# Mutating a minibinder against a bacterial acylphosphatase

A leucine sits beside a glycine on a strand of this bacterial acylphosphatase, offering a hydrophobic knob next to a spot with no side chain. A 64-residue minibinder meets this surface with two helices.

Target: MAKTAFKGYLSGLVQGVGMRYSVSQVAKEIGVSGGYVRNLRDGRVEVYIEGDEERVEELKRILESNEVGTGQIEEVEGEWLEPQENLTEFEIRK

Starting binder: DNLLSPEEKRAIWRRLLREAREAYYTYASAKKRGKDYAALRARWLFYNALFVDFQNRYAKDMPQ

Predicted starting complex, target first:
Amino acid sequence: MAKTAFKGYLSGLVQGVGMRYSVSQVAKEIGVSGGYVRNLRDGRVEVYIEGDEERVEELKRILESNEVGTGQIEEVEGEWLEPQENLTEFEIRK
Amino acid sequence: DNLLSPEEKRAIWRRLLREAREAYYTYASAKKRGKDYAALRARWLFYNALFVDFQNRYAKDMPQ
Repeated sequence: MAKTAFKGYLSGLVQGVGMRYSVSQVAKEIGVSGGYVRNLRDGRVEVYIEGDEERVEELKRILESNEVGTGQIEEVEGEWLEPQENLTEFEIRK
Repeated sequence: DNLLSPEEKRAIWRRLLREAREAYYTYASAKKRGKDYAALRARWLFYNALFVDFQNRYAKDMPQ
């Protein structure tokens, strides 16, 4: 299966609302290979996802459709990348 | 800030978040209904910036 990565930036009601935890749980349920989620000082949330292309696409679609179940994601800005970190777990970063 | 207790900081944090959240939903409702939402979006962004600035300023001093 093809491996890919996506790095996204979430805008909206995304900090202080449990977003990082909820994204990490969805990522684990989908089974991406790894990644991270963290708050940015500009008020956005950064998400980096590595894994099988179909699974990374599924998590990206959940973010874009505001289906995480907490907060309100108004916009996802991001880019597809070659896997850069070879992470084996999904972690919450500060 | 030495003038605010951790409890006072948490209370302000919660109030600012509530204000940003209310401003967001007002804006989002207008947008969904096809109403003019530009001023409402600017208001939401203003309150969100206040929330984010407070959180950034006091993150090391708050227990969350």

All structures and changes in binding here are computed, and none has been checked by experiment. Mutations are always in the binder. Each mutant is compared with the baseline, the best design so far, which changes only where stated.

## W44F

Q: Binder W44, on helix 2, rests on target G12. What does a smaller aromatic ring do?

A: Computed binding goes up, and W44F enters the baseline. F44 touches target L13 as well as G12, and binder R41 gains a salt bridge to target E74. The compact ring probably fits better beside the leucine.

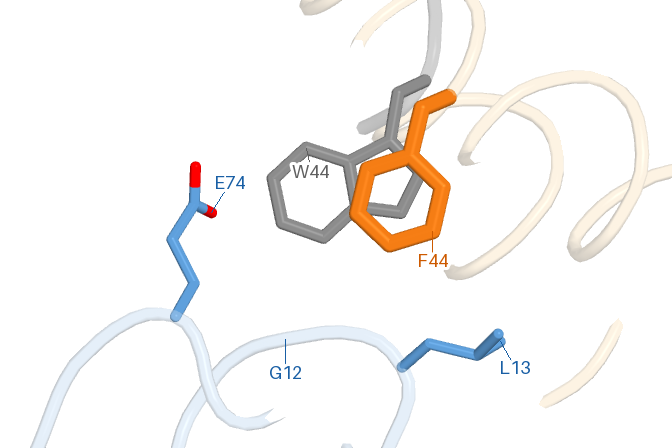
W44F with target G12, L13 and E74, showing the old side chain in gray, the new in orange and the target in blue. Only one of the repeated predictions is pictured each time, with dashes for its possible hydrogen bonds; only those that persist from model to model count as bonds in the text.

## V52A

Q: Binder V52, on helix 2, packs against target G43. How does alanine compare?

A: It is predicted to be strongly deleterious. A52 only grazes target Q15 and the L40 to G43 stretch, and binder W13, R41 and F44 lose contacts too. Valine likely fills space that the glycine leaves open.

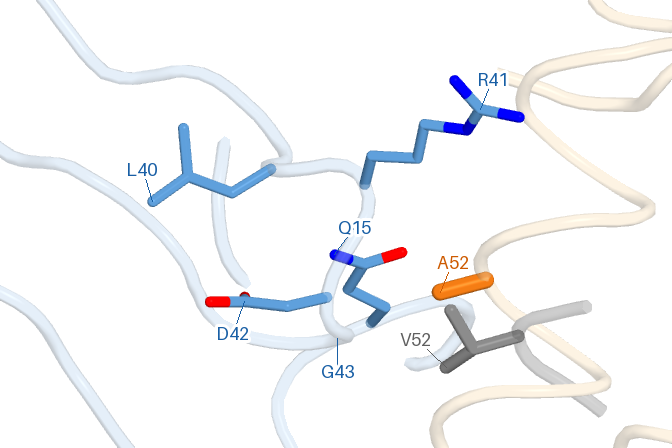
V52A with target Q15, L40, R41, D42 and G43.

## R41M

Q: Binder R41, on helix 2, pairs with target E74. What happens with uncharged methionine?

A: Computed binding drops sharply. M41 makes no lasting target contact, although binder Y24 gains a hydrogen bond to E74. Losing a positive charge near that glutamate may explain the drop.

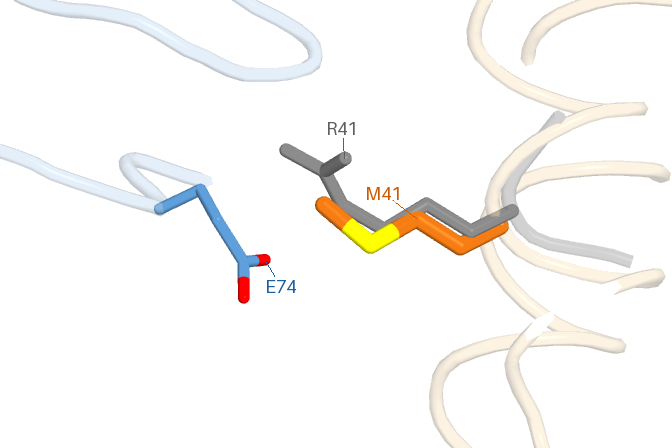
R41M with target E74.

## L17R

Q: Binder L17, on helix 1, lies against target G16. What does arginine change?

A: The swap is predicted to be neutral. R17 keeps the packing and hydrogen-bonds to the G16 backbone. The cost of shielding a polar group from water may offset that bond.

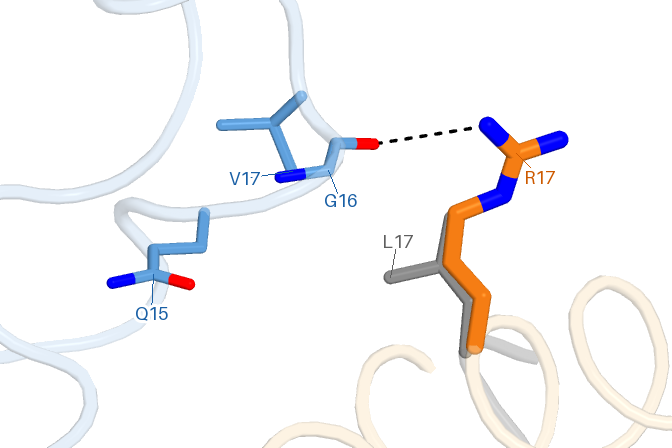
L17R with target Q15, G16 and V17.

## Q64D

Q: Binder Q64, ending the tail, touches target K94. Does an acid make a difference?

A: Computed binding hardly moves. D64 trades that contact for a backbone hydrogen bond with target R20. A chain end is probably too mobile for the exchange to matter.

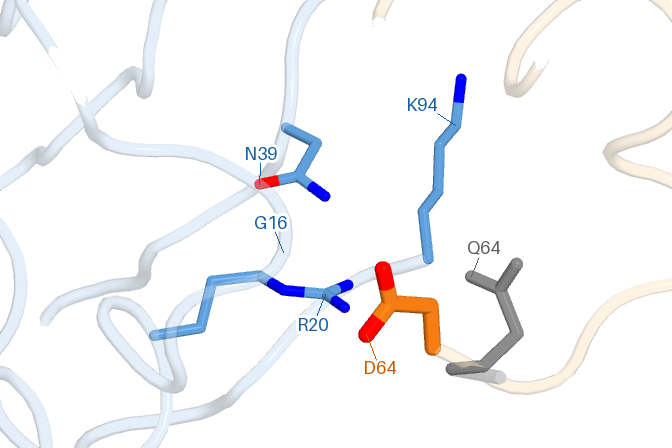
Q64D with target G16, R20, N39 and K94.

## F44K

Q: Binder F44 covers target G12 and L13. How does lysine fare, with target E74 nearby?

A: The mutant is predicted to bind far more weakly. K44 forms a salt bridge with E74 but leaves G12 and L13, while binder Y27 loses E74 and Y25 loses L13. The charge pair apparently cannot replace the ring's packing.

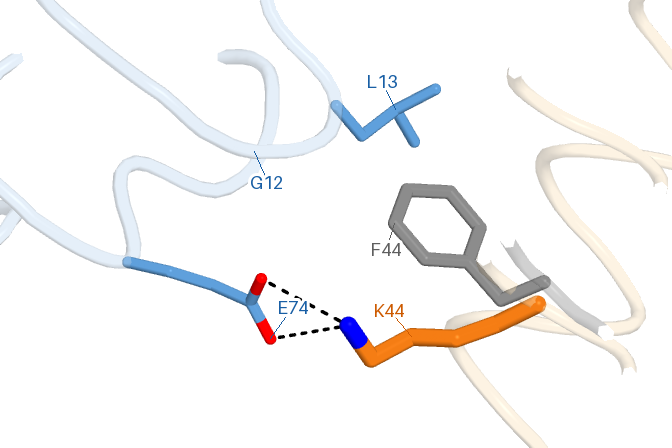
F44K with target G12, L13 and E74.

## F51S

Q: Binder F51, on helix 2, leans on target Q15. What follows from shrinking it to serine?

A: The change is predicted to be harmless. S51 has no stable target contact, and binder Q55 loses its hydrogen bond to Q15. These contacts seem to contribute little.

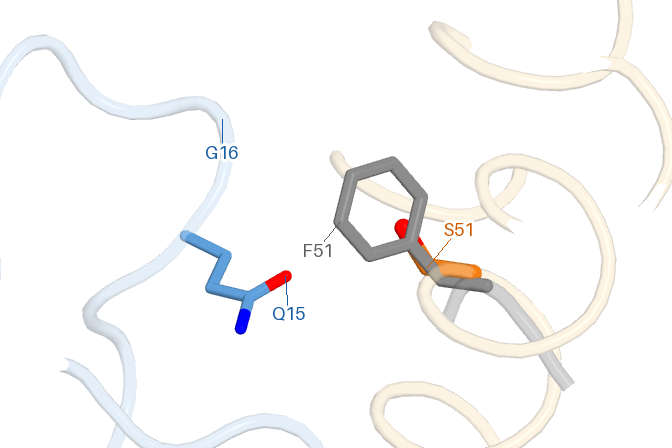
F51S with target Q15 and G16.

## K31L and Q55M

Q: Binder K31, on helix 1, starts out paired with target E74, while Q55, on helix 2, hydrogen-bonds to target Q15. What if both become nonpolar?

A: Together they are expected to hurt badly. L31 loses hold of the target, and M55 merely packs against Q15. The Q55 bond also vanished in F51S without predicted harm, which casts suspicion on K31L, but neither mutation is tested alone.

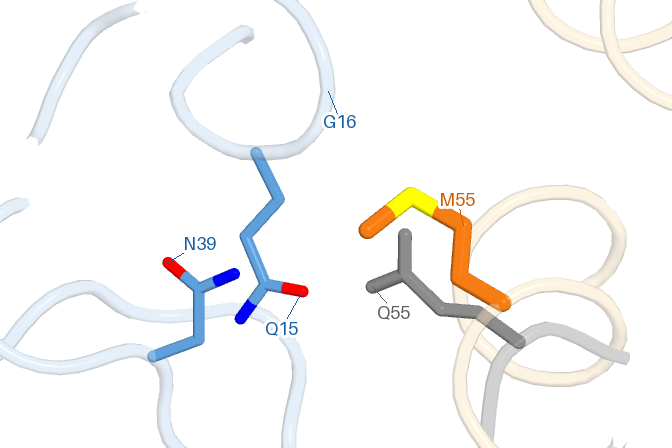
Q55M with target Q15, G16 and N39.

## Q64N

Q: Binder Q64 contacts target K94. What does a shorter amide do?

A: It is predicted to be neutral. N64 touches both target R20 and K94, again suggesting a tolerant chain end.

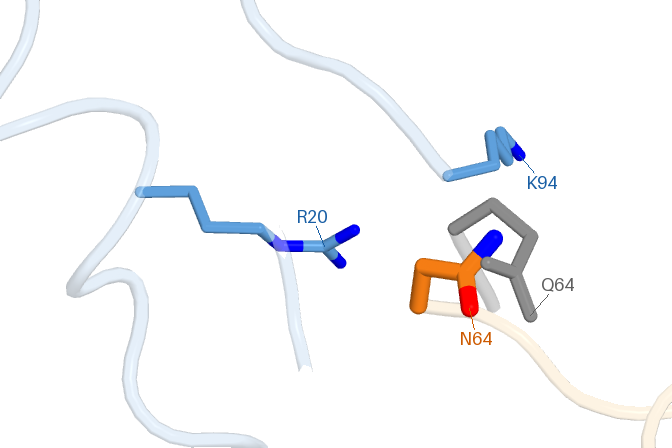
Q64N with target R20 and K94.

## F44T

Q: Binder F44 sits over target G12 and L13. How does small, branched threonine compare?

A: Computed binding falls steeply. The complex is too uncertain for its contacts to be read, but threonine is plausibly too short to cover the patch.

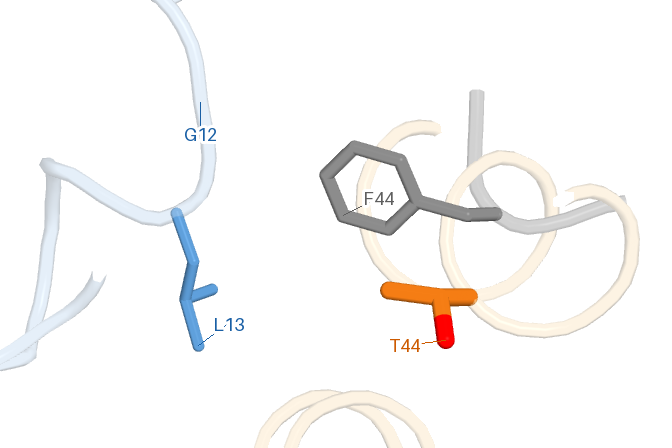
F44T with target G12 and L13.

## R21K and N56E

Q: Binder R21, on helix 1, packs against target L13. Binder N56, on helix 2, touches target R41 and hydrogen-bonds to its backbone. What do lysine and glutamate bring?

A: Computed binding stays about level. K21 still meets L13, and E56 exchanges the backbone bond for a salt bridge with target R41, perhaps an even trade. The binder's own R41 loses its bridge to target E74, so that pairing alone may not explain the R41M result.

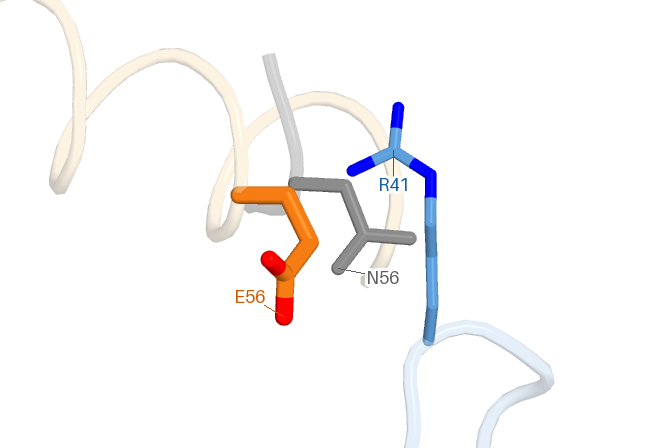
N56E with target R41.

## N48Y

Q: Binder N48, on helix 2, only brushes target G12. What happens with a much larger tyrosine?

A: The mutation is predicted to be beneficial and joins the baseline. Y48 packs against target L13 and G43 and hydrogen-bonds to the backbone of Q15 and G43, though binder Y25 slips off L13. The ring likely fills a gap while its hydroxyl reaches backbone that asparagine cannot.

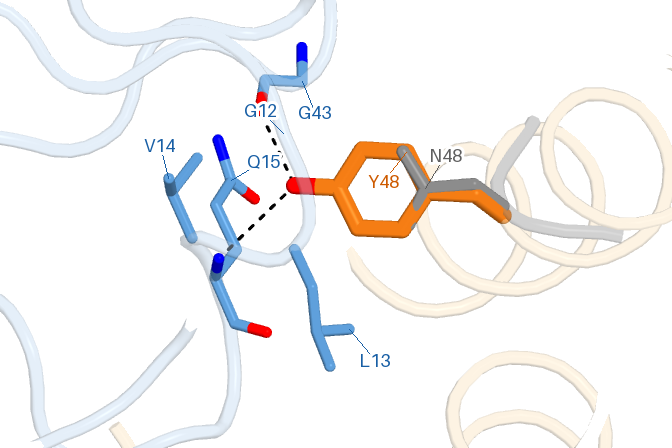
N48Y with target G12, L13, V14, Q15 and G43.

## L50V

Q: Binder L50, on helix 2, has no persistent target contact. Does valine alter anything?

A: It is predicted to be harmless. V50 also stays clear of the target, which probably explains the indifference.

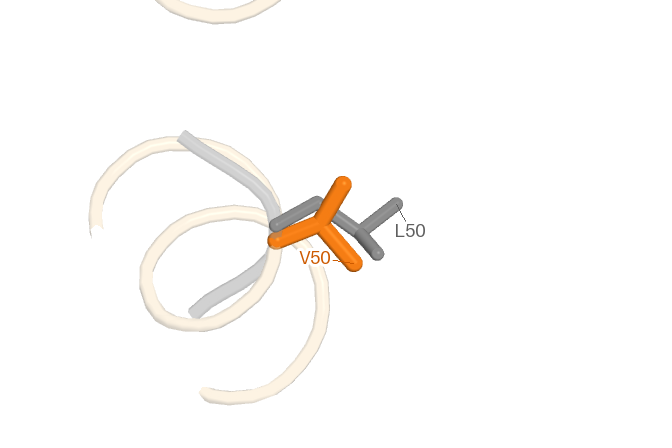
L50V, with no target residue near enough to draw.

## F44M

Q: In the current baseline, binder F44 packs against target L13. What does flexible, hydrophobic methionine do?

A: Computed binding goes down. M44 leaves L13 and only skims target E74. Taken with the other substitutions here, this suggests that the patch suits a compact, flat ring, and that hydrophobicity is not enough.

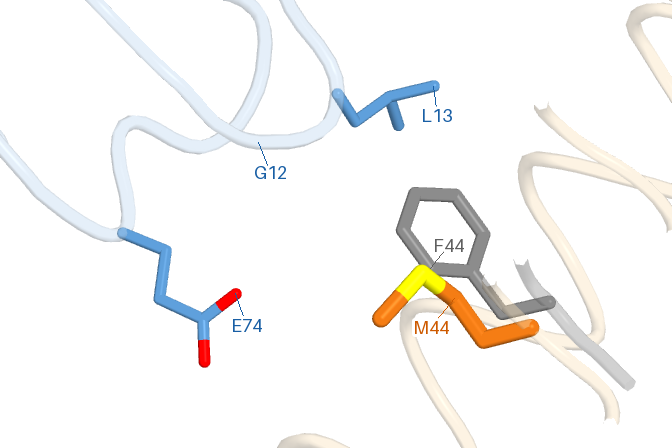
F44M with target G12, L13 and E74.

## Y24F and Y48Q

Q: Binder Y24, on helix 1, touches target L13, Q72 and E74, while Y48 spans target L13, Q15 and G43. What if they become phenylalanine and glutamine?

A: This mutant is predicted to bind more weakly. F24 keeps L13 and Q72 but trades E74 for target G12. Q48 retains only a hydrogen bond, now to the G12 backbone, and binder F44 loses L13. Removing the ring at 48 is a plausible cause, though the two effects cannot be separated.

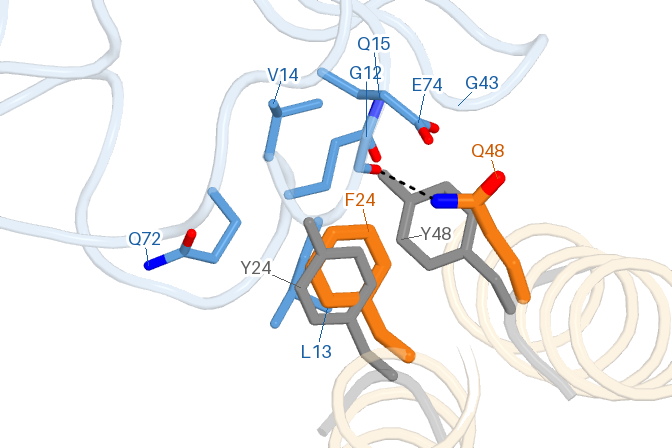
Y24F and Y48Q with target G12, L13, V14, Q15, G43, Q72 and E74.

## R21K and M62V

Q: Binder R21 lies against target L13, and M62, in the tail, makes no steady target contact. How do lysine and valine fare together?

A: The pair is expected to help, and both enter the baseline. K21 stays on L13, and V62 remains off the target. Binder Y25 regains L13, while binder R41 loses target E74. These contacts do not clearly explain the gain, and neither mutation can be credited alone.

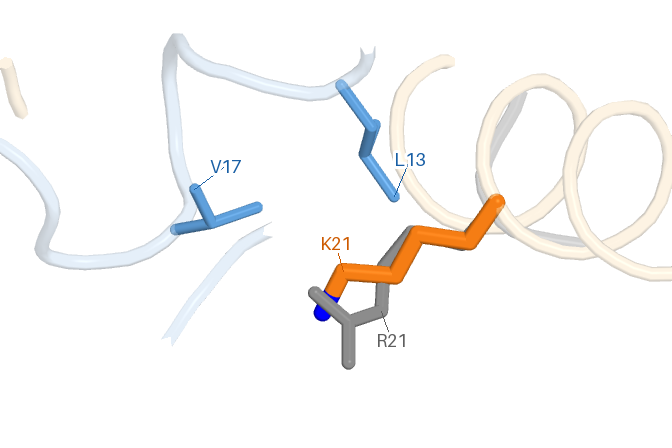
R21K with target L13 and V17.

## Y24Q

Q: Binder Y24 packs against target L13, Q72 and E74. What does glutamine do in its place?

A: Computed binding is essentially unchanged. Q24 keeps L13 and Q72, binder Y25 loses both, and binder R41 recovers its bridge to E74. An aromatic ring seems optional at 24.

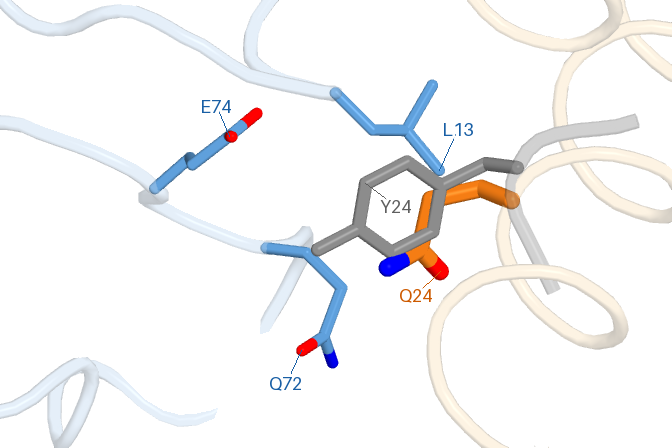
Y24Q with target L13, Q72 and E74.

## The resulting design

The best design carries R21K, W44F, N48Y and M62V. It is predicted to bind far more tightly than the starting binder, with a confidently modelled interface.

Final binder: DNLLSPEEKRAIWRRLLREAKEAYYTYASAKKRGKDYAALRARFLFYYALFVDFQNRYAKDVPQ

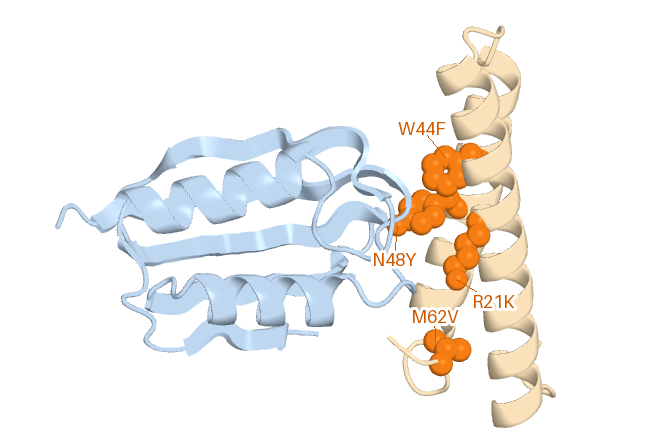
The final complex, with the target in pale blue, the binder in pale orange and side chains that differ from the start as orange spheres.

## What this target wants

The predictions favor close packing around target G12, L13 and G43. On the binder, that means phenylalanine at 44, tyrosine at 48 to combine packing with backbone hydrogen bonds, and valine over alanine at 52. Binder K21, Y24 and Y25 complete the cover of L13, and Y27 hydrogen-bonds to target E74.

They also favor keeping binder R41 and, less certainly, K31, although neither holds a salt bridge to E74 in the final model. V62 is supported only together with K21. Binder positions 17, 24, 50, 51 and 64 tolerate the single substitutions tried.

The changes to avoid, by these predictions, are lysine, threonine or methionine at 44, alanine at 52, methionine at 41, and the pairs K31L with Q55M and Y24F with Y48Q. A new salt bridge is no guarantee of tighter computed binding, especially when it comes at the cost of packing on target L13.